Mutating a minibinder against a peptidase C39 domain

The target is a peptidase C39 domain-containing protein from Candidatus Saccharibacteria: MAKSITQKLDYGCGVACFAFVCNMNFDEAIKFLGREYSVKNGWRPSDLSKELNSFGFNYKNYYVRKKVHIEYPLNSIVLIEKSQQYPVGHYLVLTPKGWMDPWINLPKTNDIRKAKSGFRKNLPGKAMYALIPISS

The starting binder has 81 residues: MEIKGKKVEIEPVPRPDGTWIVFVYLYDGDKRADRAALMANIDKKGKIKVMKVRKGAKLTKKDVERLIEKIEKEYVPELLK

The predicted pose of the binder on its target:
Amino acid sequence: MAKSITQKLDYGCGVACFAFVCNMNFDEAIKFLGREYSVKNGWRPSDLSKELNSFGFNYKNYYVRKKVHIEYPLNSIVLIEKSQQYPVGHYLVLTPKGWMDPWINLPKTNDIRKAKSGFRKNLPGKAMYALIPISS
Amino acid sequence: MEIKGKKVEIEPVPRPDGTWIVFVYLYDGDKRADRAALMANIDKKGKIKVMKVRKGAKLTKKDVERLIEKIEKEYVPELLK
């Protein structure tokens, strides 16, 4: 069964989601994607979907902040809105076990070296962008 | 080895299932590029499958073939030991 991916860089949540859907660990994903955006500012939704699609996926980006009802397919990657807890937002990916969160213990620690990943029942913030895999 | 006048670094990374991912980096002078130019899988039998060639690295088909040959001849035997 797929295991959660813990981000190892302060802004590495997008790379962790990439690693999960591409069946890689975080360090492997960093070797391919580079570490630049994961050490500052984070990955933009358009850049992240571009990298996913280079692997043969068909992700489309949607601005979902104003959407009332969204059924996310599995492997959808969601960027939640910026907040005090998530100054640049936060990426999660929908799995059969719930929303994989690359830094699920963030409120308890702000030290990346102590980060842990896990699965959440609900998003820990309001969805702003969704990268949705489109079949066929 | 050099590709387009740039030094090449080949880094095999073992996976728990006994396969390998191989990352190929190009240097810009003395600085290794932050992103791998090519990523390939090597299965338990030593068969190489290119997973991705980064478009920005501007590798030709011949460049990729030379990289695969080097990996096959110089890396695969050591990895299968």

The site on the target is mostly helical. It offers nonpolar side chains at Met24, Phe32 and Phe55, charges at Glu28, Lys31 and Glu51, and exposed backbone around Asn23 and from Lys31 to Arg35. The binder meets it with four strands and their loops. All structures and binding effects here are computed, not measured, and could be mistaken.

1. The first candidate combines N41H, on the binder's third strand, with V50I, on its fourth. Neither Asn41 nor Val50 keeps in contact with the target. What would you expect the pair to do to binding, if anything? Probably strengthen it, and this becomes the best design so far. The new side chains also stay clear of the target, but binder Asp34 and Lys52 gain hydrogen bonds to the backbone of target Glu36 and Ser54, respectively. The effect may be indirect, and neither mutation can be credited alone.

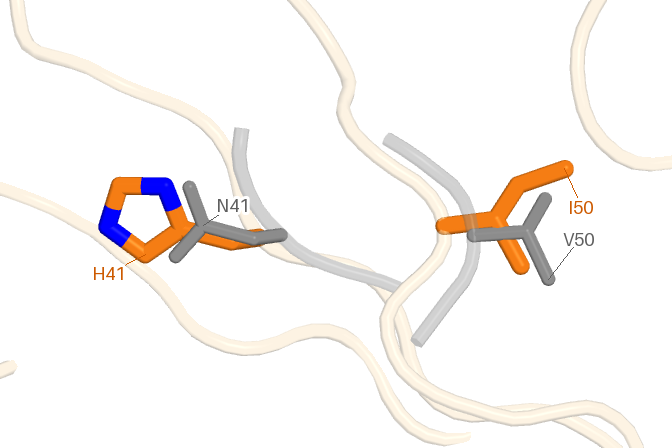
N41H and V50I, with old side chains gray and new ones orange; target residues, blue in the close-ups, are too distant to be drawn here. Each close-up shows one of several predicted models, with close polar atoms joined by dashes; some don't hold up in repeat predictions, and the text doesn't count them.

2. Binder Arg15, on the first strand, hydrogen-bonds to the backbone of target Asn23 and forms a salt bridge with Glu28. Imagine a version of the best design so far that differs only by R15L. How would its affinity compare? It is predicted to be far lower, and the binder cannot be placed reliably on the target. Leucine has neither a charge nor side-chain hydrogen-bond donors, which likely explains the loss.

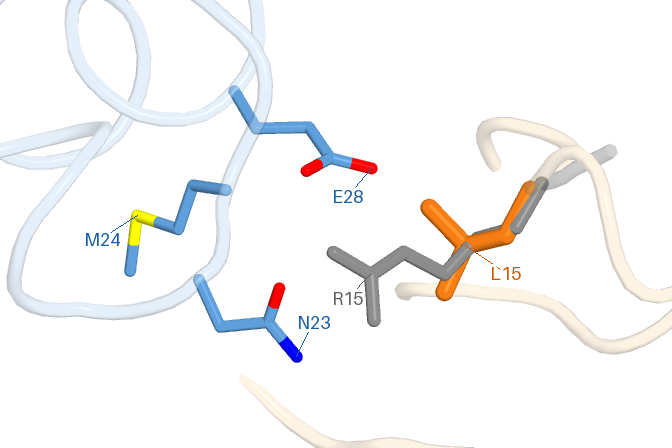
R15L laid onto the earlier design's pose, beside target Asn23, Met24 and Glu28.

3. Ala36, in a binder loop, makes a backbone-to-backbone hydrogen bond with target Lys31. Would you expect A36P to help the binder engage the target? No, it should hinder engagement severely, and no dependable binding arrangement emerges. Proline lacks a backbone NH and restricts the chain's shape, so it may be unable to support this close approach.

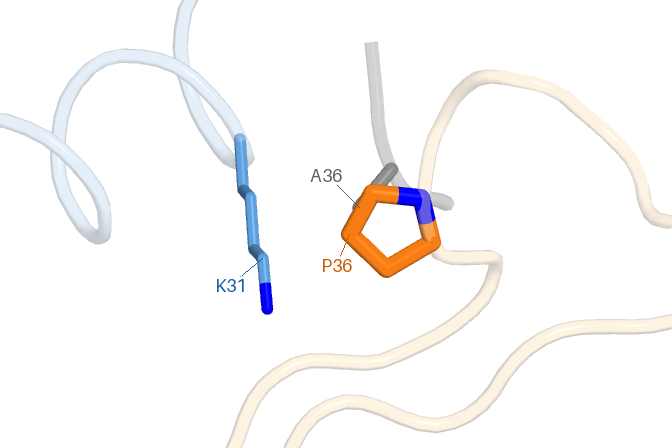
A36P near target Lys31.

4. Binder Met39, on the third strand, rests against target Met24, Phe32 and Phe55. Does the M39S variant bind more tightly than the best design so far? No, modelled binding is much weaker, and the binder's position becomes uncertain. Small, polar serine probably leaves uncovered a greasy patch that flexible methionine fits well.

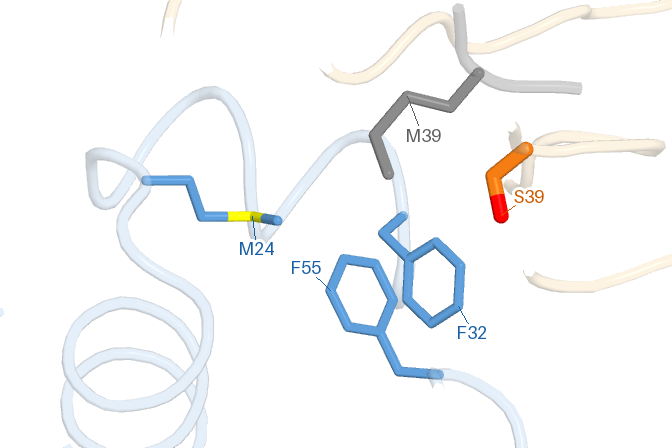
M39S facing target Met24, Phe32 and Phe55.

5. Asp34, in a binder loop, touches target Gly34 and hydrogen-bonds to the backbone of target Arg35 and Glu36, despite lying near the like charge of Glu36. Would dropping D34E from the panel mean missing a better binder? No, predicted binding declines steeply, leaving no trustworthy model of the complex. The charge is unchanged, so glutamate's extra carbon may push the carboxylate out of line with the target backbone.

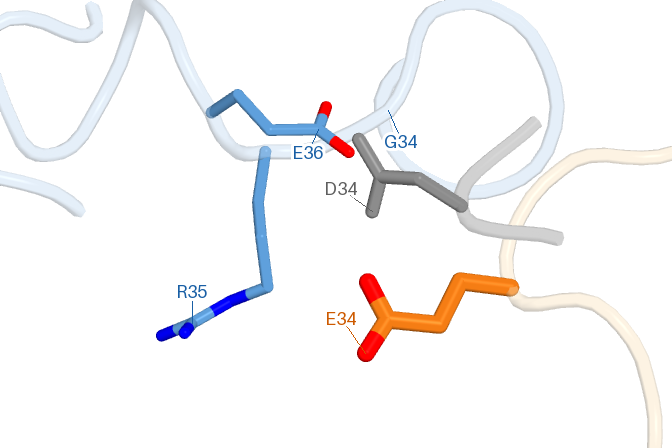
D34E beside target Gly34, Arg35 and Glu36.

6. Binder Val13, on the first strand, lies against target Lys31. Does V13S hurt binding? Yes, it is predicted to. Ser13 hydrogen-bonds to target Glu28 instead, while binder Tyr25 settles against Lys31 and binder Asp34 no longer sits close to the charge of Glu36. These changes apparently fail to make up for valine's nonpolar contact.

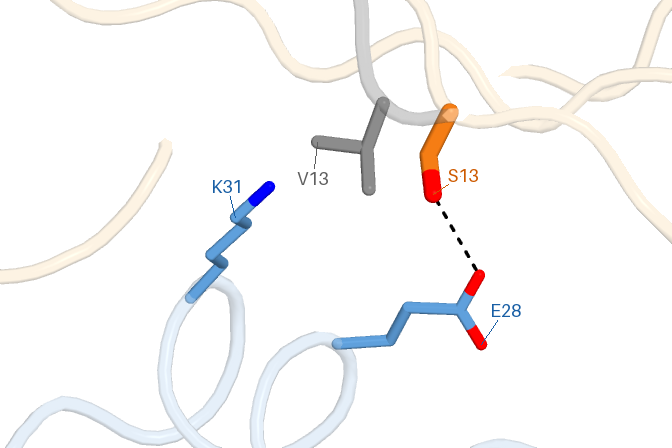
V13S with target Glu28 and Lys31.

7. This candidate pairs R15L with P16K. Binder Arg15 bonds to target Asn23 and Glu28, whereas Pro16, in the following loop, has no lasting target contact. What would you expect the two mutations to do? Probably weaken binding greatly, and the docking is indeed too uncertain to interpret. R15L alone has a similar effect, so P16K offers no evident rescue, and its own effect is unknown.

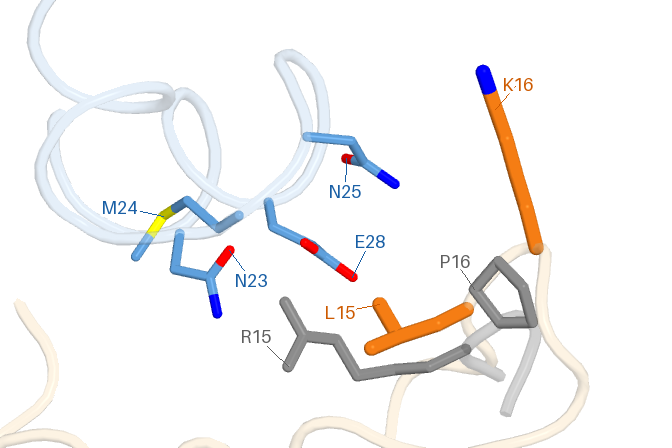
R15L and P16K near target Asn23, Met24, Asn25 and Glu28.

8. D34K reverses the charge of the binder aspartate that bonds to the target backbone at Arg35 and Glu36. How would this version's affinity compare with the best design so far? It is computed to be much lower, with no credible placement. Lysine might seem to suit nearby Glu36, but it cannot accept hydrogen bonds as aspartate does. Together with D34E, this suggests that a short acceptor is needed.

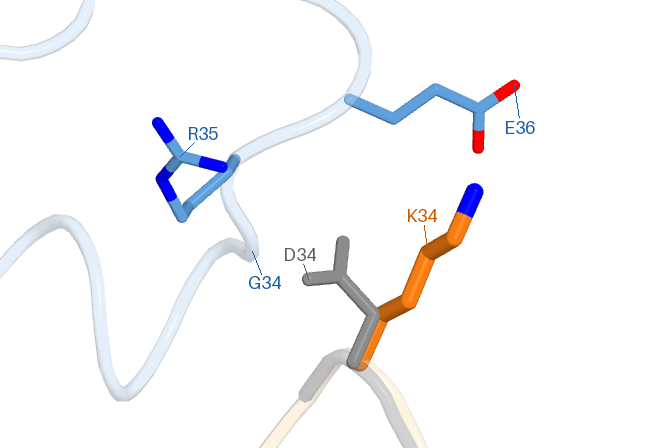
D34K laid onto the earlier design's pose, by target Gly34, Arg35 and Glu36.

9. A36V enlarges the binder residue whose backbone bonds to that of target Lys31. Would you expect it to help engagement? No, it should hinder it, though the predicted setback is less severe than with proline. The binding geometry is again unresolved. Valine keeps its backbone NH, so its branched bulk may be what interferes where the two chains meet.

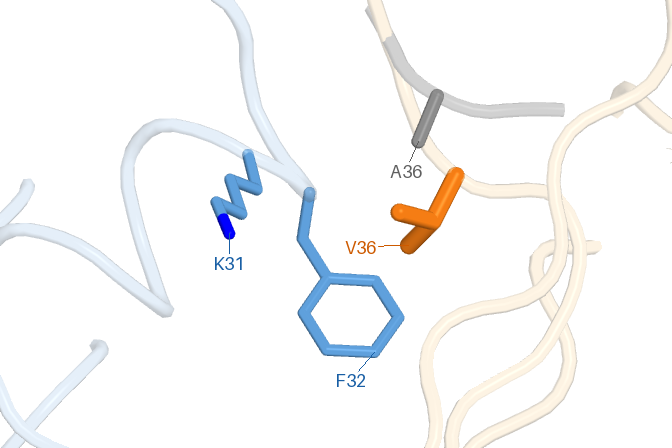
A36V next to target Lys31 and Phe32.

10. Binder Glu11, on the first strand, lies along target Lys31 and forms a salt bridge with it. Does the E11A variant bind more tightly? No, it is predicted to bind far more weakly, and it finds no convincing position on the target. Alanine removes both the reach and the negative charge that presumably hold the lysine.

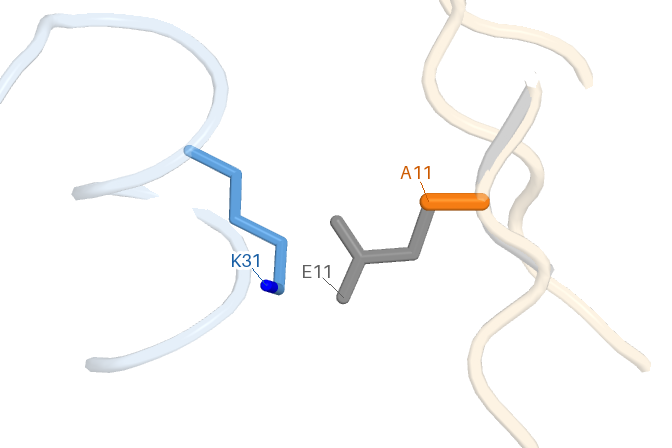
E11A laid onto the earlier design's pose, opposite target Lys31.

11. Binder Tyr25, on the second strand, only grazes target Lys31. Would dropping Y25L mean missing a better binder? Yes, it is predicted to bind better, and it becomes the best design so far. Leu25 makes no persistent target contact, but others shift. Binder Val13 moves from target Lys31 to Glu28, and binder Ile21 reaches target Phe55. Binder Arg15 trades its Glu28 salt bridge for a hydrogen bond to the backbone of target Cys22, and binder Asp34 loses touch with target Gly34. Removing the large ring may let the strands settle differently, though the contacts give no clear cause.

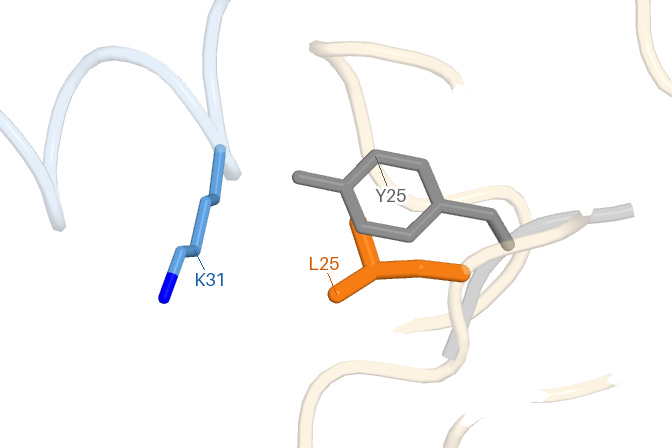
Y25L near target Lys31.

12. With Leu25 in place, binder Val13 now leans on target Glu28. Does V13S hurt binding in this setting? Yes, predicted binding falls, and Ser13 merely brushes Glu28. Among other shifts, binder Met39 gains contact with target Phe55, but binder Arg15 loses its bond to target Cys22 and binder Phe23 parts from target Phe32. In both settings, valine's nonpolar bulk and preference for strands seem to serve better than a hydroxyl.

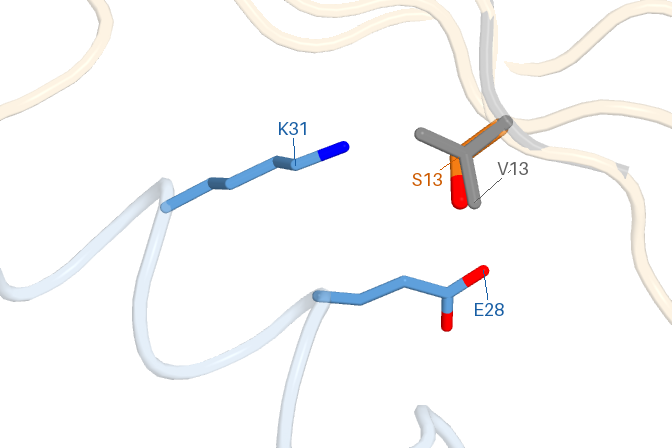
V13S with target Glu28 and Lys31, the old binder laid onto the new pose.

13. Binder Ala36 keeps its backbone hydrogen bond to target Lys31 in the Leu25 design. What would you expect A36P to do here? Probably weaken binding sharply, and once more the complex cannot be modelled with assurance. The shifts elsewhere do not appear to relax the need for this backbone pairing.

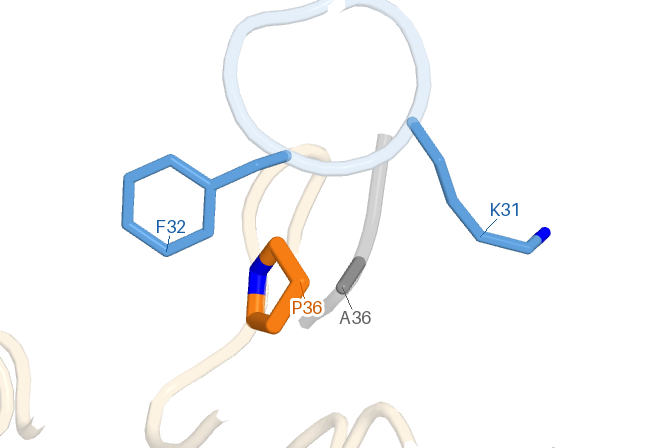
A36P alongside target Lys31 and Phe32.

14. E11Q swaps the binder glutamate that forms a salt bridge with target Lys31 for its amide counterpart. How would the affinity compare with the best design so far? The prediction is far lower, without a reliable bound arrangement. Glutamine has nearly the same size and shape, so this and E11A both point to the negative charge as essential.

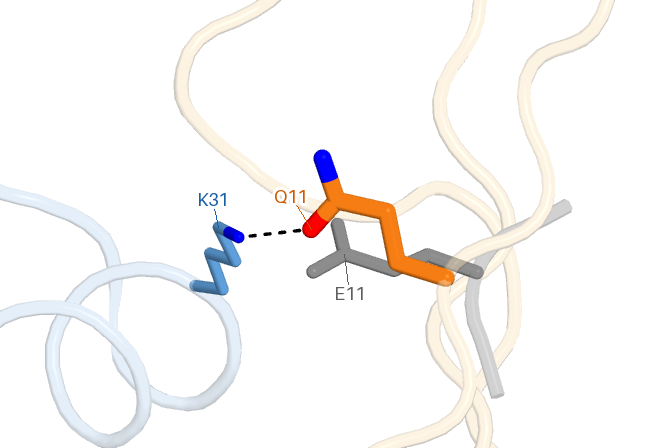
E11Q opposite target Lys31.

15. The binder's Arg35, in a loop, hydrogen-bonds to the backbone of target Phe32, touches Leu33 and Gly34, and forms a salt bridge with Glu51. Would you expect R35Q to help engagement? Yes, it should help greatly, and this becomes the best design so far. Gln35 keeps the hydrogen bond and both neighboring contacts, and also nestles against target Phe32, while giving up the salt bridge. A shorter, neutral donor may fit this stretch more snugly, and an exposed salt bridge can be worth little in competition with water.

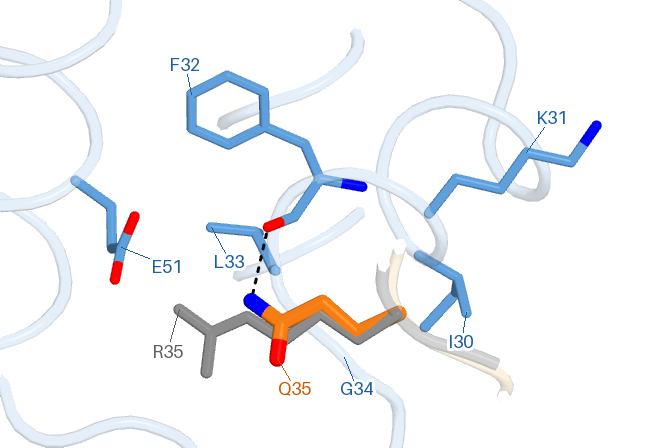
R35Q among target Ile30, Lys31, Phe32, Leu33, Gly34 and Glu51.

16. This candidate combines E11P and R32G. Binder Glu11 pairs with target Lys31, while binder Arg32, in a loop, brings a like charge near that lysine. Does the variant bind more tightly? No, computed binding is much weaker, and its placement is doubtful. Losing the Glu11 charge fits the earlier results, and proline may also distort the strand. Any benefit or harm from R32G cannot be separated out.

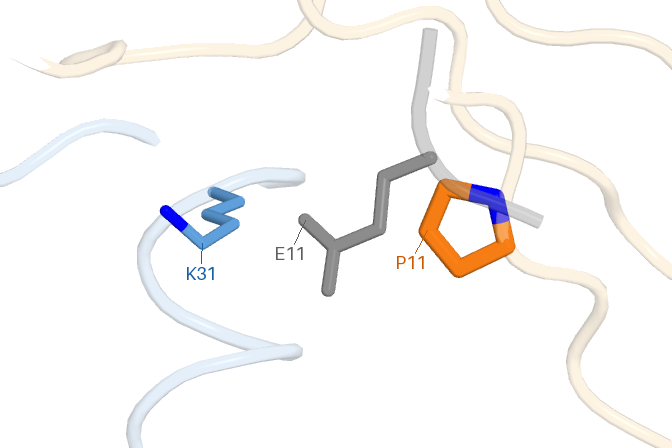
E11P near target Lys31.

17. In the best design so far, binder Met39 presses against target Phe32. Would dropping M39Y mean missing a better binder? No, predicted binding declines markedly. Tyr39 keeps that contact and adds a hydrogen bond to the Phe32 backbone, but binder Lys52 loses its own contact with Phe32. The rigid ring may crowd the patch. Since serine also fares badly, a medium-sized, flexible nonpolar side chain seems to fit best.

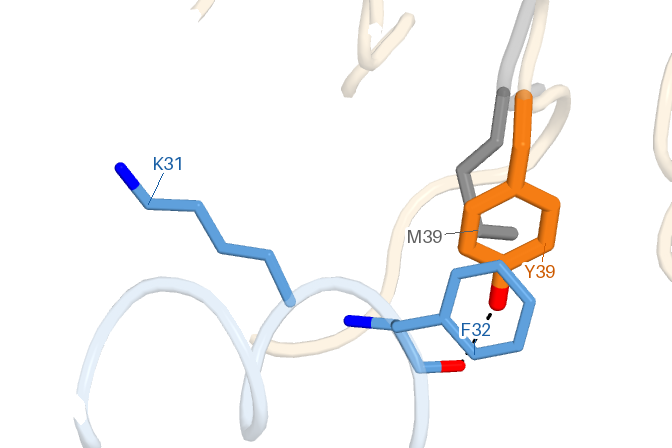
M39Y beside target Lys31 and Phe32.

18. Binder Arg15 now touches target Asn23 and hydrogen-bonds to the backbone of both Cys22 and Asn23. Does R15E hurt binding? Yes, badly, according to the prediction, which yields no settled complex. Like leucine, glutamate cannot donate hydrogen bonds to backbone carbonyls, and its negative charge probably makes it a poor neighbor for them.

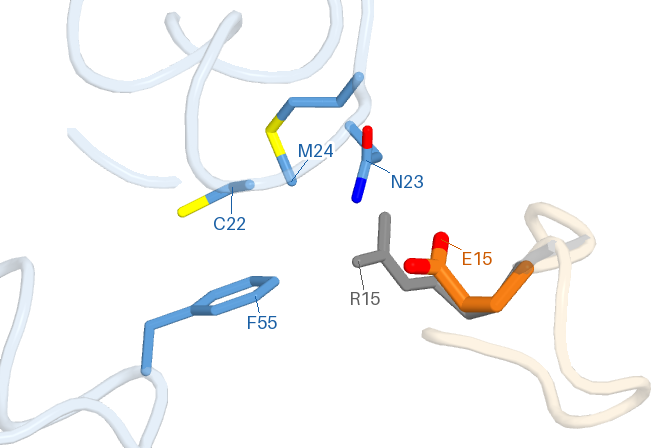
R15E laid onto the earlier design's pose, near target Cys22, Asn23, Met24 and Phe55.

19. This candidate joins R15Q with A36D. Binder Arg15 bonds to the target backbone at Cys22 and Asn23, and binder Ala36 does so at Lys31. What would you expect the pair to do? Probably weaken binding a great deal, with the binder's location left unclear. Glutamine lacks arginine's reach and charge, and aspartate adds bulk and charge where alanine fits. Either or both could be responsible.

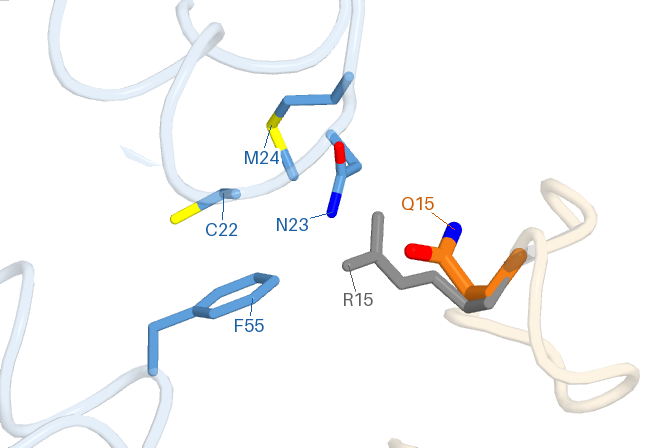
R15Q laid onto the earlier design's pose, with target Cys22, Asn23, Met24 and Phe55.

The best design overall is candidate 15, which carries N41H, V50I, Y25L and R35Q. It is predicted to bind far better than the starting design, and its interface is modelled with confidence. Its sequence is: MEIKGKKVEIEPVPRPDGTWIVFVLLYDGDKRADQAALMAHIDKKGKIKIMKVRKGAKLTKKDVERLIEKIEKEYVPELLK

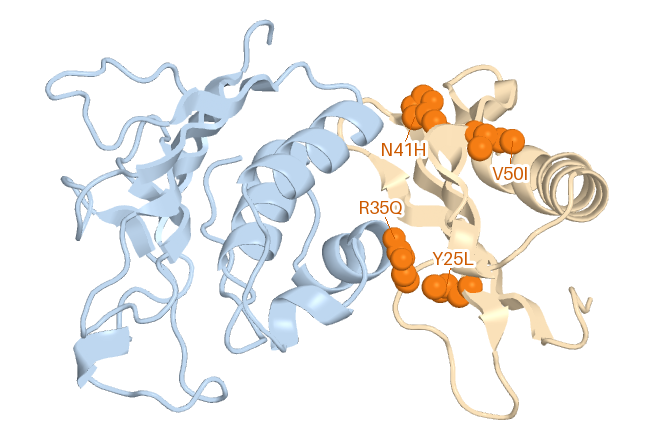
The final complex, with the target pale blue, the binder pale orange and the side chains that differ from the start as orange spheres.

So what does this target want from a binder? Around target Lys31, the predictions favor a negative charge at binder position 11 and a small alanine at 36 that lets the backbones pair. Along the target's exposed backbone, they favor arginine at 15 to reach Cys22 and Asn23, a short aspartate at 34 beside target Arg35, and glutamine over arginine at 35 to bond with Phe32.

For nonpolar contact, they favor valine at binder position 13 against target Glu28, methionine at 39 against Phe32, and leucine over tyrosine at 25, which touches Lys31 in the final model. His41 and Ile50 are supported only as a pair. Binder Phe23, Met51 and Lys52 also cover the target's Phe32 and Phe55 patch, but no candidate tests them.

The predictions argue against neutralizing position 11, replacing Arg15, lengthening the side chain at 34, putting proline or a branched side chain at 36, and using serine at 13 or 39 or tyrosine at 39. As Ser13 and Tyr39 show, a new hydrogen bond need not improve predicted binding when other contacts are lost.